# An antibody Fv against an HTH cro/C1-type domain-containing protein

The starting design is an antibody Fv whose loops rest on a largely helical surface of a bacterial HTH cro/C1-type domain-containing protein. All structures and binding effects described here are computed, not measured.

Target sequence: MPKELITLGDHIKKKRLENNLFQKDVGKIIGTDNFTIVNWEKNSTKNIPAKYYPKIMKFLNSCPLINNTKKSPTTFSEKIKLHRLHQGLNQKQFSQLLEVDSTTVKFWESGERKPSEKTAEKLKVIIGG

Starting design: VH: QVQLQESGPGLVAPSQSLSITCTVSGFSLTSRNVNWVRQPPGKGLEWLGMIFRNGNEAYNSALKSRLSISKDNSKSQVFLKMNSLHTDDTARYYCARSRAAPLAYWGQGTTLTVSS VL: DIVLTQSPASLSASVGETVTITCRASGNLYNYLAWYQQKQGKSPQLLVYYVSRLADGVPSRFSGSGSGTQYSLKINSLQPDDFGSYYCQHVSVNSVTFGGGTKLEIK

Numbering is sequential along each chain. Antibody residues are marked heavy or light, and unmarked residues belong to the target. The light chain covers helical residues H83, H86, Q87, L97 and I126. The heavy chain meets Q96 and the loop from E99 to D101.

## The light-chain loops and their heavy-chain neighbors

The first candidate combines heavy A101->I, in CDR-H3, with light N31->K, in CDR-L1. The alanine grazes L97 and E99, while the asparagine hydrogen-bonds to the backbone of V125 and I126. The predicted outcome is a gain of affinity, and both replacements are kept. The isoleucine packs against L97, and the lysine lies along V125 and I126, retaining the bond to V125. Added nonpolar contact at either site may explain the gain.

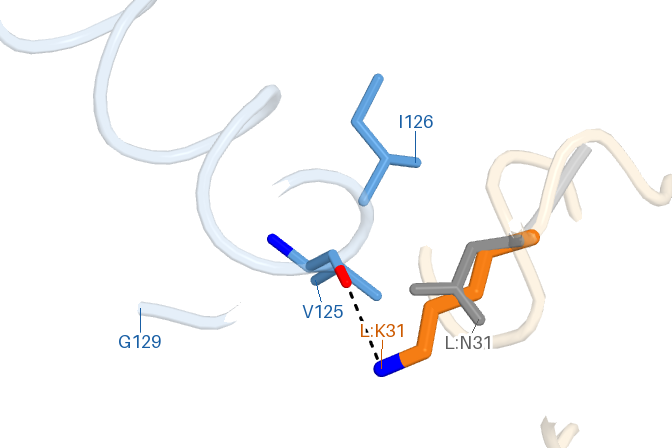
Light N31->K beside V125, I126 and G129, with the old side chain gray, the new one orange and the target blue. In every panel, a dashed line is a polar contact in that particular model; the description keeps to bonds found in a majority of the models.

Next come light Y30->D and light V93->S. The tyrosine rests on H86 and Q87 and bonds to the H86 backbone; the valine, in CDR-L3, touches L89 and Q93. Carrying these, the binder is essentially unchanged in predicted binding, and the running best stands. The aspartate hydrogen-bonds to Q87 and the serine still meets Q93, so polar contact may offset lost packing.

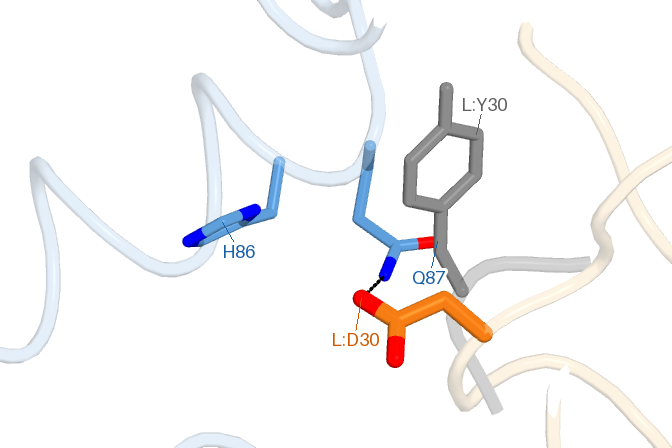
Light Y30->D near H86 and Q87, with the old binder laid onto the new pose.

Heavy R53->Y, light Y32->V and light V93->E follow. The arginine, in CDR-H2, forms a salt bridge with D101. The tyrosine hydrogen-bonds to H83 and Q87 and lies against L97 and I126, while the valine touches L89 and Q93. The binder is now predicted to bind much less readily, and the candidate is dropped. No reliable pose emerges, so the cause is uncertain, although valine can supply neither the tyrosine's reach nor its hydroxyl.

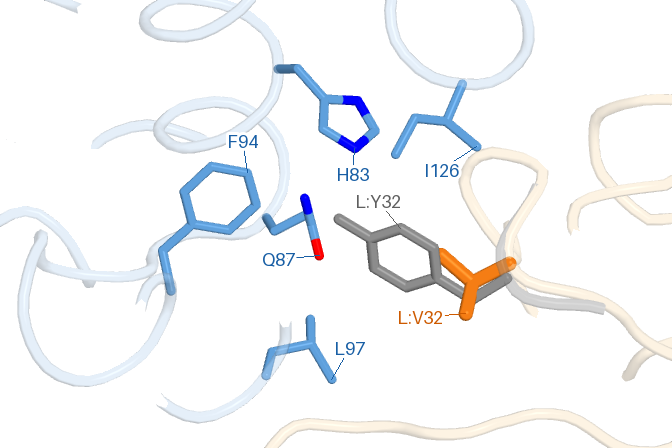
Light Y32->V amid H83, Q87, F94, L97 and I126, with the variant laid onto the earlier pose.

Another candidate joins heavy R32->G, heavy R53->G and light Y32->H. Heavy R32, in CDR-H1, only skims E99; the other two hold the contacts just described. Relative to the running best, the modelled interaction is far weaker, and nothing is kept. Again the pose is unresolved. Histidine may be too short to bridge the tyrosine's polar and nonpolar partners, but the missing arginines could also be responsible.

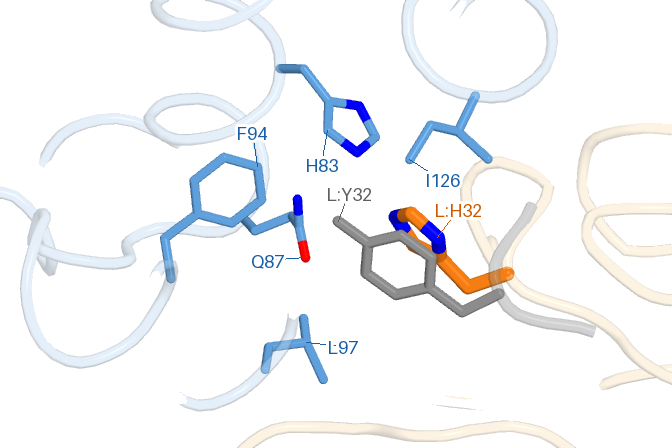
Light Y32->H amid H83, Q87, F94, L97 and I126, with the variant laid onto the earlier pose.

Light Y30->A, light Y50->F and light S92->F alter all three light-chain loops. Light Y30 covers H86 and Q87, light Y50 covers K122 and I126, and the serine brushes L97. In silico, this looks like a downgrade, and it is set aside. The phenylalanines add packing, light F50 on L123 and V125 and light F92 on L89. However, the alanine makes little contact and light Y32 loses its bond to Q87, which may outweigh those additions.

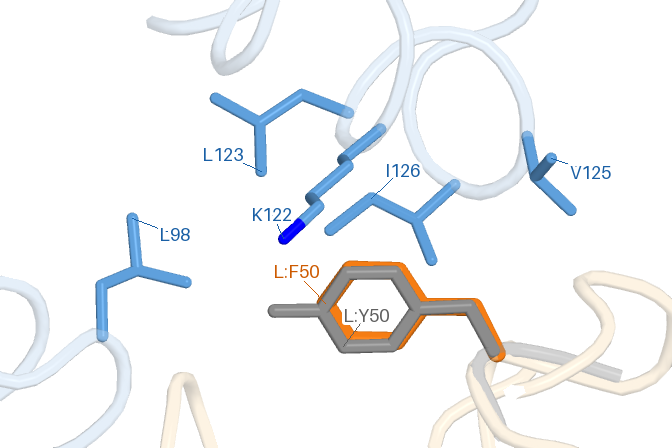
Light Y50->F beside L98, K122, L123, V125 and I126.

Heavy S98->T is paired with light Y30->F. The serine, in CDR-H3, hydrogen-bonds to E99, and the tyrosine's contacts include the H86 backbone. In terms of predicted binding, the pair improves on the running best and replaces it. Threonine preserves the E99 bond, while phenylalanine keeps the ring against H86 and Q87 without a hydrogen bond. Heavy R32 now leans on E99, and heavy N33 trades a bond to E99 for one to the Q96 backbone. Either replacement could underlie the gain.

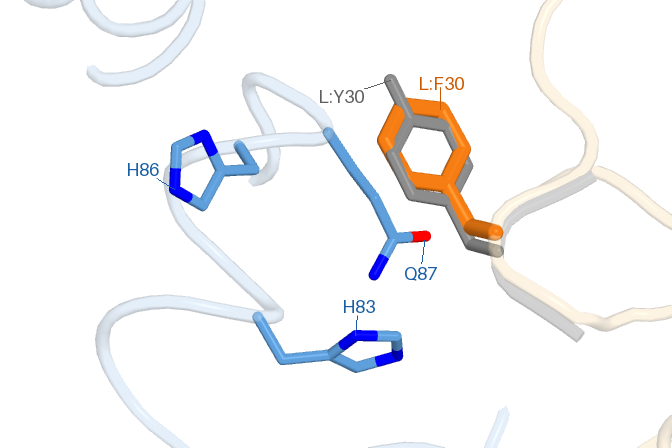
Light Y30->F beside H83, H86 and Q87.

## Around Q96 and E99

In CDR-H2, heavy F52->H and heavy N56->D change a ring that lies on Q96 and an asparagine that scarcely reaches it. The prediction is no appreciable change in affinity, so neither is adopted. Histidine maintains the packing and aspartate hydrogen-bonds to Q96. A new bond here may yield little because it displaces bonds to water.

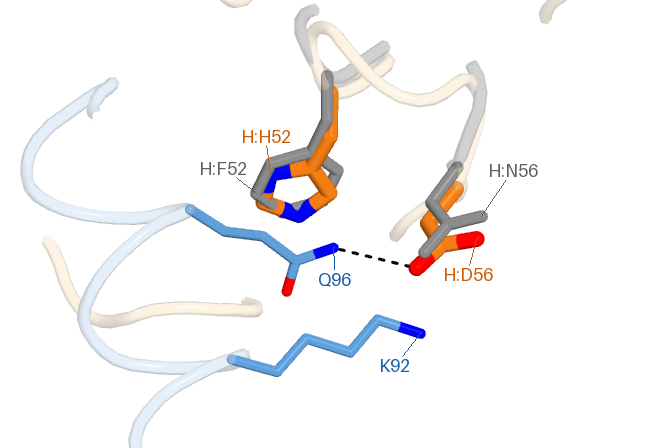
Heavy F52->H and heavy N56->D near K92 and Q96.

The next replacements are heavy A100->L and light S52->I. The alanine touches L98 and bonds through its backbone to E99; the serine lies just within reach of V125. With both, the binder is about unchanged in modelled binding, and the running best remains. Leucine meets K122 and isoleucine meets V125, but heavy A100's bond and heavy R32's salt bridge to E99 disappear. The gains and losses plausibly cancel.

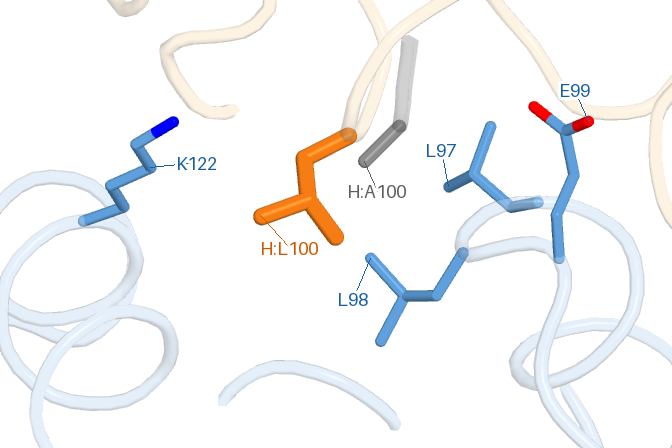
Heavy A100->L near L97, L98, E99 and K122.

Heavy N33->R, heavy T98->K and light F30->S come together. The asparagine bonds to the Q96 backbone and to E99, the threonine bonds to E99, and the phenylalanine covers H86 and Q87. The binder is expected to bind far less readily, and the set is discarded. Lysine gains a salt bridge to E99, but heavy R32 loses its own, heavy F52 leaves Q96, and the serine misses H86. Long cationic side chains may crowd one another around this glutamate.

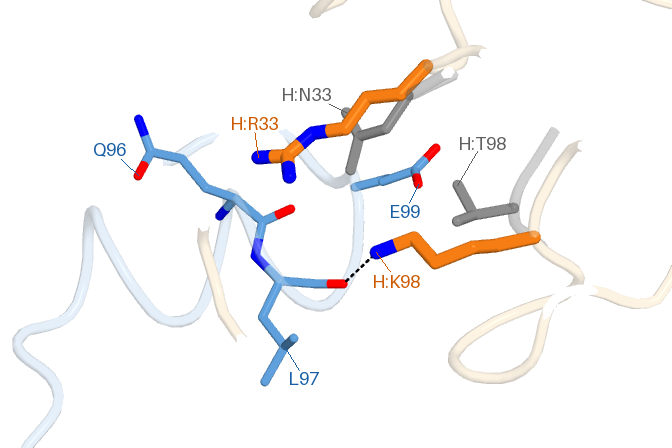
Heavy N33->R and heavy T98->K beside Q96, L97 and E99.

Heavy T98->V and light V93->P replace a hydroxyl bonded to E99 and a valine resting on L89, Q93 and L97. The computed interaction is neither stronger nor weaker than that of the running best, which stays. Heavy V98 has no lasting contact, and heavy R99 takes over the E99 salt bridge from heavy R32. Proline keeps L89 and Q93 and adds a backbone bond to Q96. The threonine's hydroxyl thus appears dispensable in this setting.

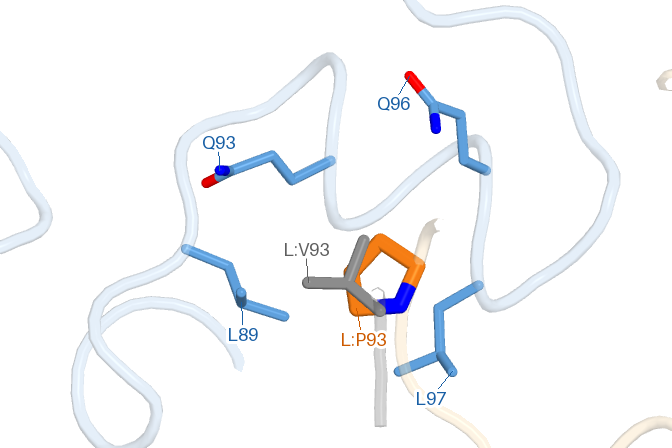
Light V93->P beside L89, Q93, Q96 and L97.

A further candidate carries heavy S31->L, heavy N54->D and light F30->Y. The first two positions lightly touch E99 and Q96, respectively, and the ring sits on H86 and Q87. Computationally it looks like a wash and is not retained. Leucine stays peripheral, aspartate bonds to Q96, and tyrosine regains the H86 backbone bond, while light Y32 slips off L97. Extra hydrogen bonds again bring no evident net benefit.

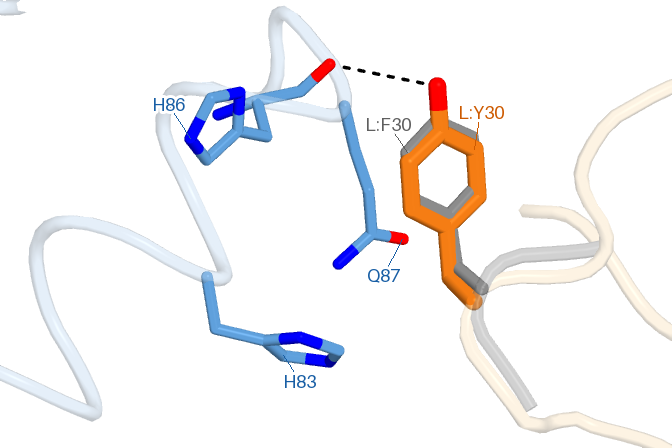
Light F30->Y beside H83, H86 and Q87.

## CDR-H3 and the surrounding loops

Heavy N56->D returns with heavy R99->N and light V91->T. The asparagine and valine make only glancing contact with Q96 and L97, respectively, while the arginine sits near the like charges of K118 and K122. For predicted binding, this is an improvement, and it becomes the running best. None of the new side chains makes much contact, although heavy I101 gains a backbone bond to L97. Relief of charge repulsion is a plausible reason, but no replacement is tested alone.

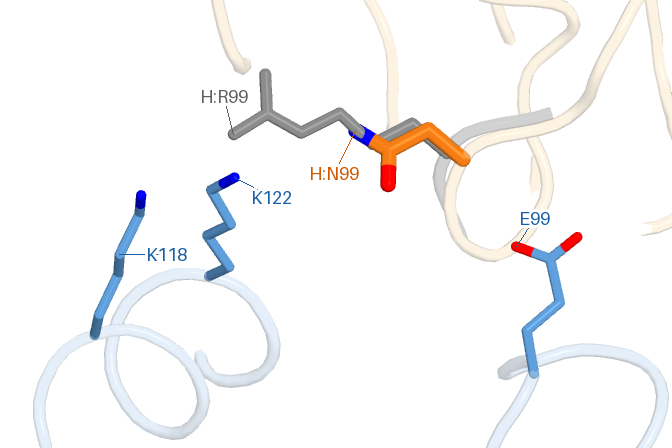
Heavy R99->N near E99, K118 and K122.

Heavy I101->V and light S92->D both concern L97, which the isoleucine holds by packing and a backbone bond and the serine hardly touches. Affinity is predicted to stay about the same, and the running best is retained. Valine preserves both interactions and aspartate remains marginal, suggesting that a smaller branched side chain suffices against L97.

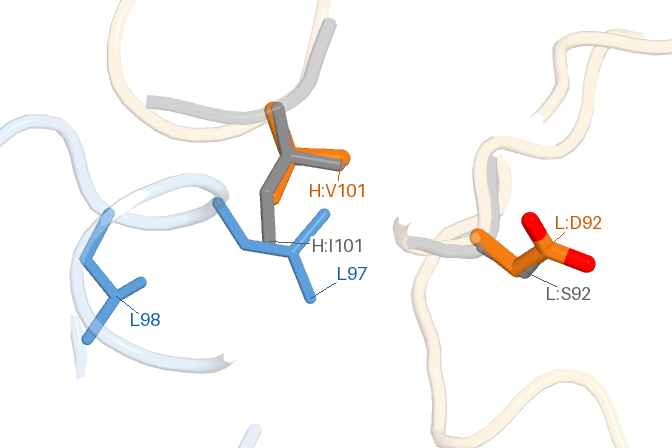
Heavy I101->V and light S92->D near L97 and L98.

Heavy D56->W and heavy T98->H replace an aspartate at the fringe of K92 and Q96 and the threonine bonded to E99. Carrying them, the binder is severely impaired in predicted binding, so both are rejected. Tryptophan spreads over K92, Q93 and Q96, and histidine bonds to the L97 backbone, but the pose shifts. Heavy R53 loses D101, heavy A100 loses L98 and E99, and heavy R32 approaches the positive K122. The added bulk probably displaces established contacts.

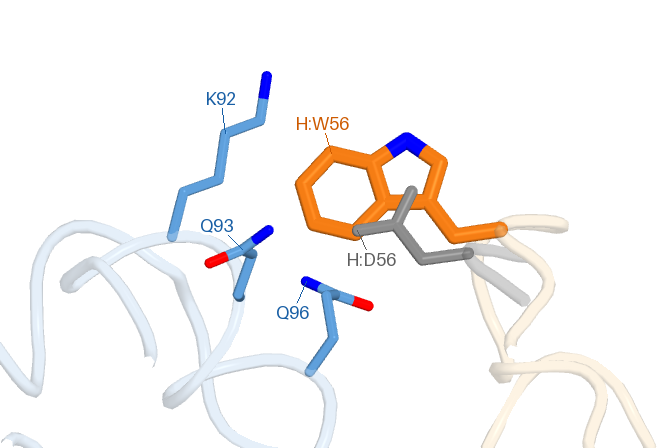
Heavy D56->W near K92, Q93 and Q96, with the old binder laid onto the new pose.

Heavy R53->Y reappears with light V93->N. The arginine engages the backbone of E99 and V100 and the charge of D101; the valine touches L89, Q93 and L97. The binder is modelled to bind much as before, and the running best holds. Tyrosine packs on Q96 and E99 and keeps the V100 bond, while asparagine retains L89 and L97. The salt bridge therefore seems replaceable, which points toward light Y32->V or light V93->E in the earlier loss, though the background differs.

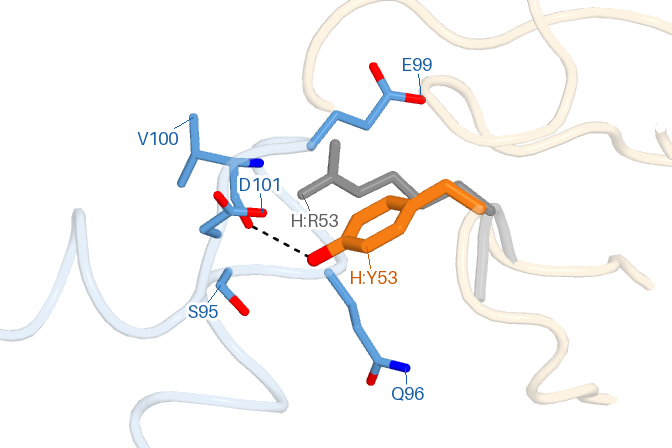
Heavy R53->Y beside S95, Q96, E99, V100 and D101.

Heavy R32->H and light F30->Y change the arginine paired with E99 and the ring over H86 and Q87. Relative to the running best, the predicted interaction is weaker, and the pair is not kept. Histidine barely reaches E99, whereas tyrosine adds its H86 backbone bond. Since that tyrosine also appeared in a neutral candidate, the lost salt bridge is the likelier cause.

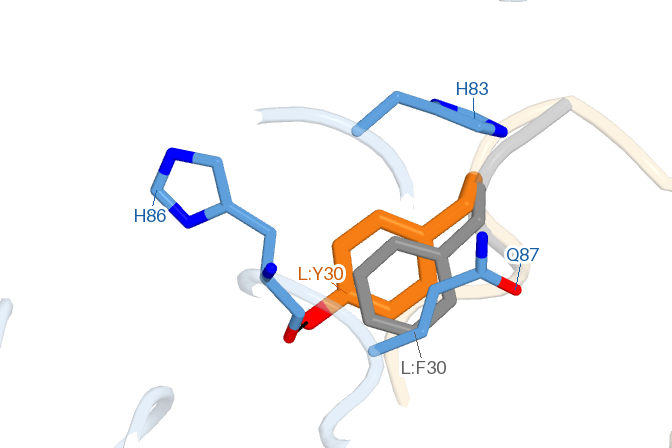
Light F30->Y beside H83, H86 and Q87.

Heavy N54->P, heavy N99->L and light Y50->K replace a hydrogen-bond partner of Q96, a marginal neighbor of E99, and a ring spanning K122, V125 and I126. In silico, this looks like a major downgrade, and it is dropped. Proline loses Q96, leucine adds little, and lysine holds only I126. Backbone bonds from heavy I101 and light K31 also vanish. Lost ring packing, added charge near K122 and proline's rigidity could each contribute.

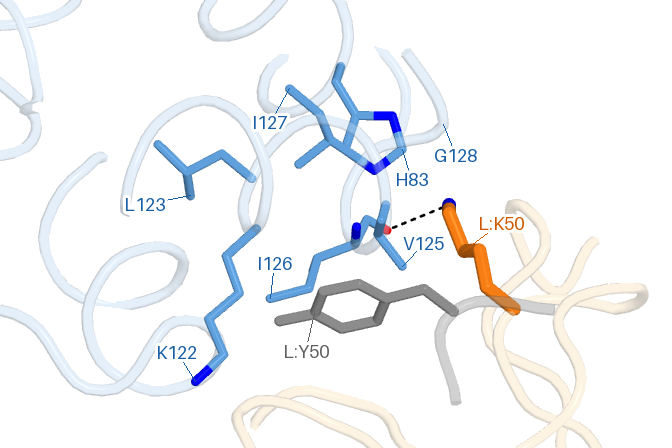
Light Y50->K near H83, K122, L123 and V125 through G128.

## What the target favors

The overall best carries heavy N56->D, S98->T, R99->N and A101->I with light Y30->F, N31->K and V91->T. It is predicted to bind far better than the starting design, with a confidently modelled interface.

Final design: VH: QVQLQESGPGLVAPSQSLSITCTVSGFSLTSRNVNWVRQPPGKGLEWLGMIFRNGDEAYNSALKSRLSISKDNSKSQVFLKMNSLHTDDTARYYCARTNAIPLAYWGQGTTLTVSS VL: DIVLTQSPASLSASVGETVTITCRASGNLFKYLAWYQQKQGKSPQLLVYYVSRLADGVPSRFSGSGSGTQYSLKINSLQPDDFGSYYCQHTSVNSVTFGGGTKLEIK

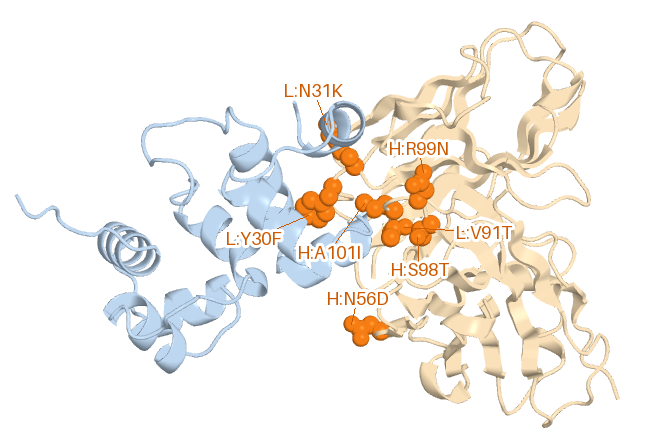
The final complex, with the target pale blue, the binder pale orange and side chains that differ from the start as orange spheres.

On the helical surface, the predictions favor tyrosine at light 32, which bonds to H83 and Q87 while covering L97 and I126. They also favor an aromatic ring at light 50, lysine at light 31 beside V125, and a branched nonpolar residue at heavy 101 against L97. Phenylalanine suits light 30, although a ring is not always required, and light 93 accepts several small, uncharged residues.

Around E99, they favor a nearby arginine, here heavy R32, a compact residue at heavy 98, and the backbone-bonding heavy N33 and heavy A100. Arginine or tyrosine at heavy 53 can engage the V100 backbone.

The predictions argue against shrinking light Y32, placing bulky residues at heavy 56 and 98, crowding E99 with cations, and bringing positive charge near K118 and K122. Because every candidate combines replacements, these preferences remain inferences.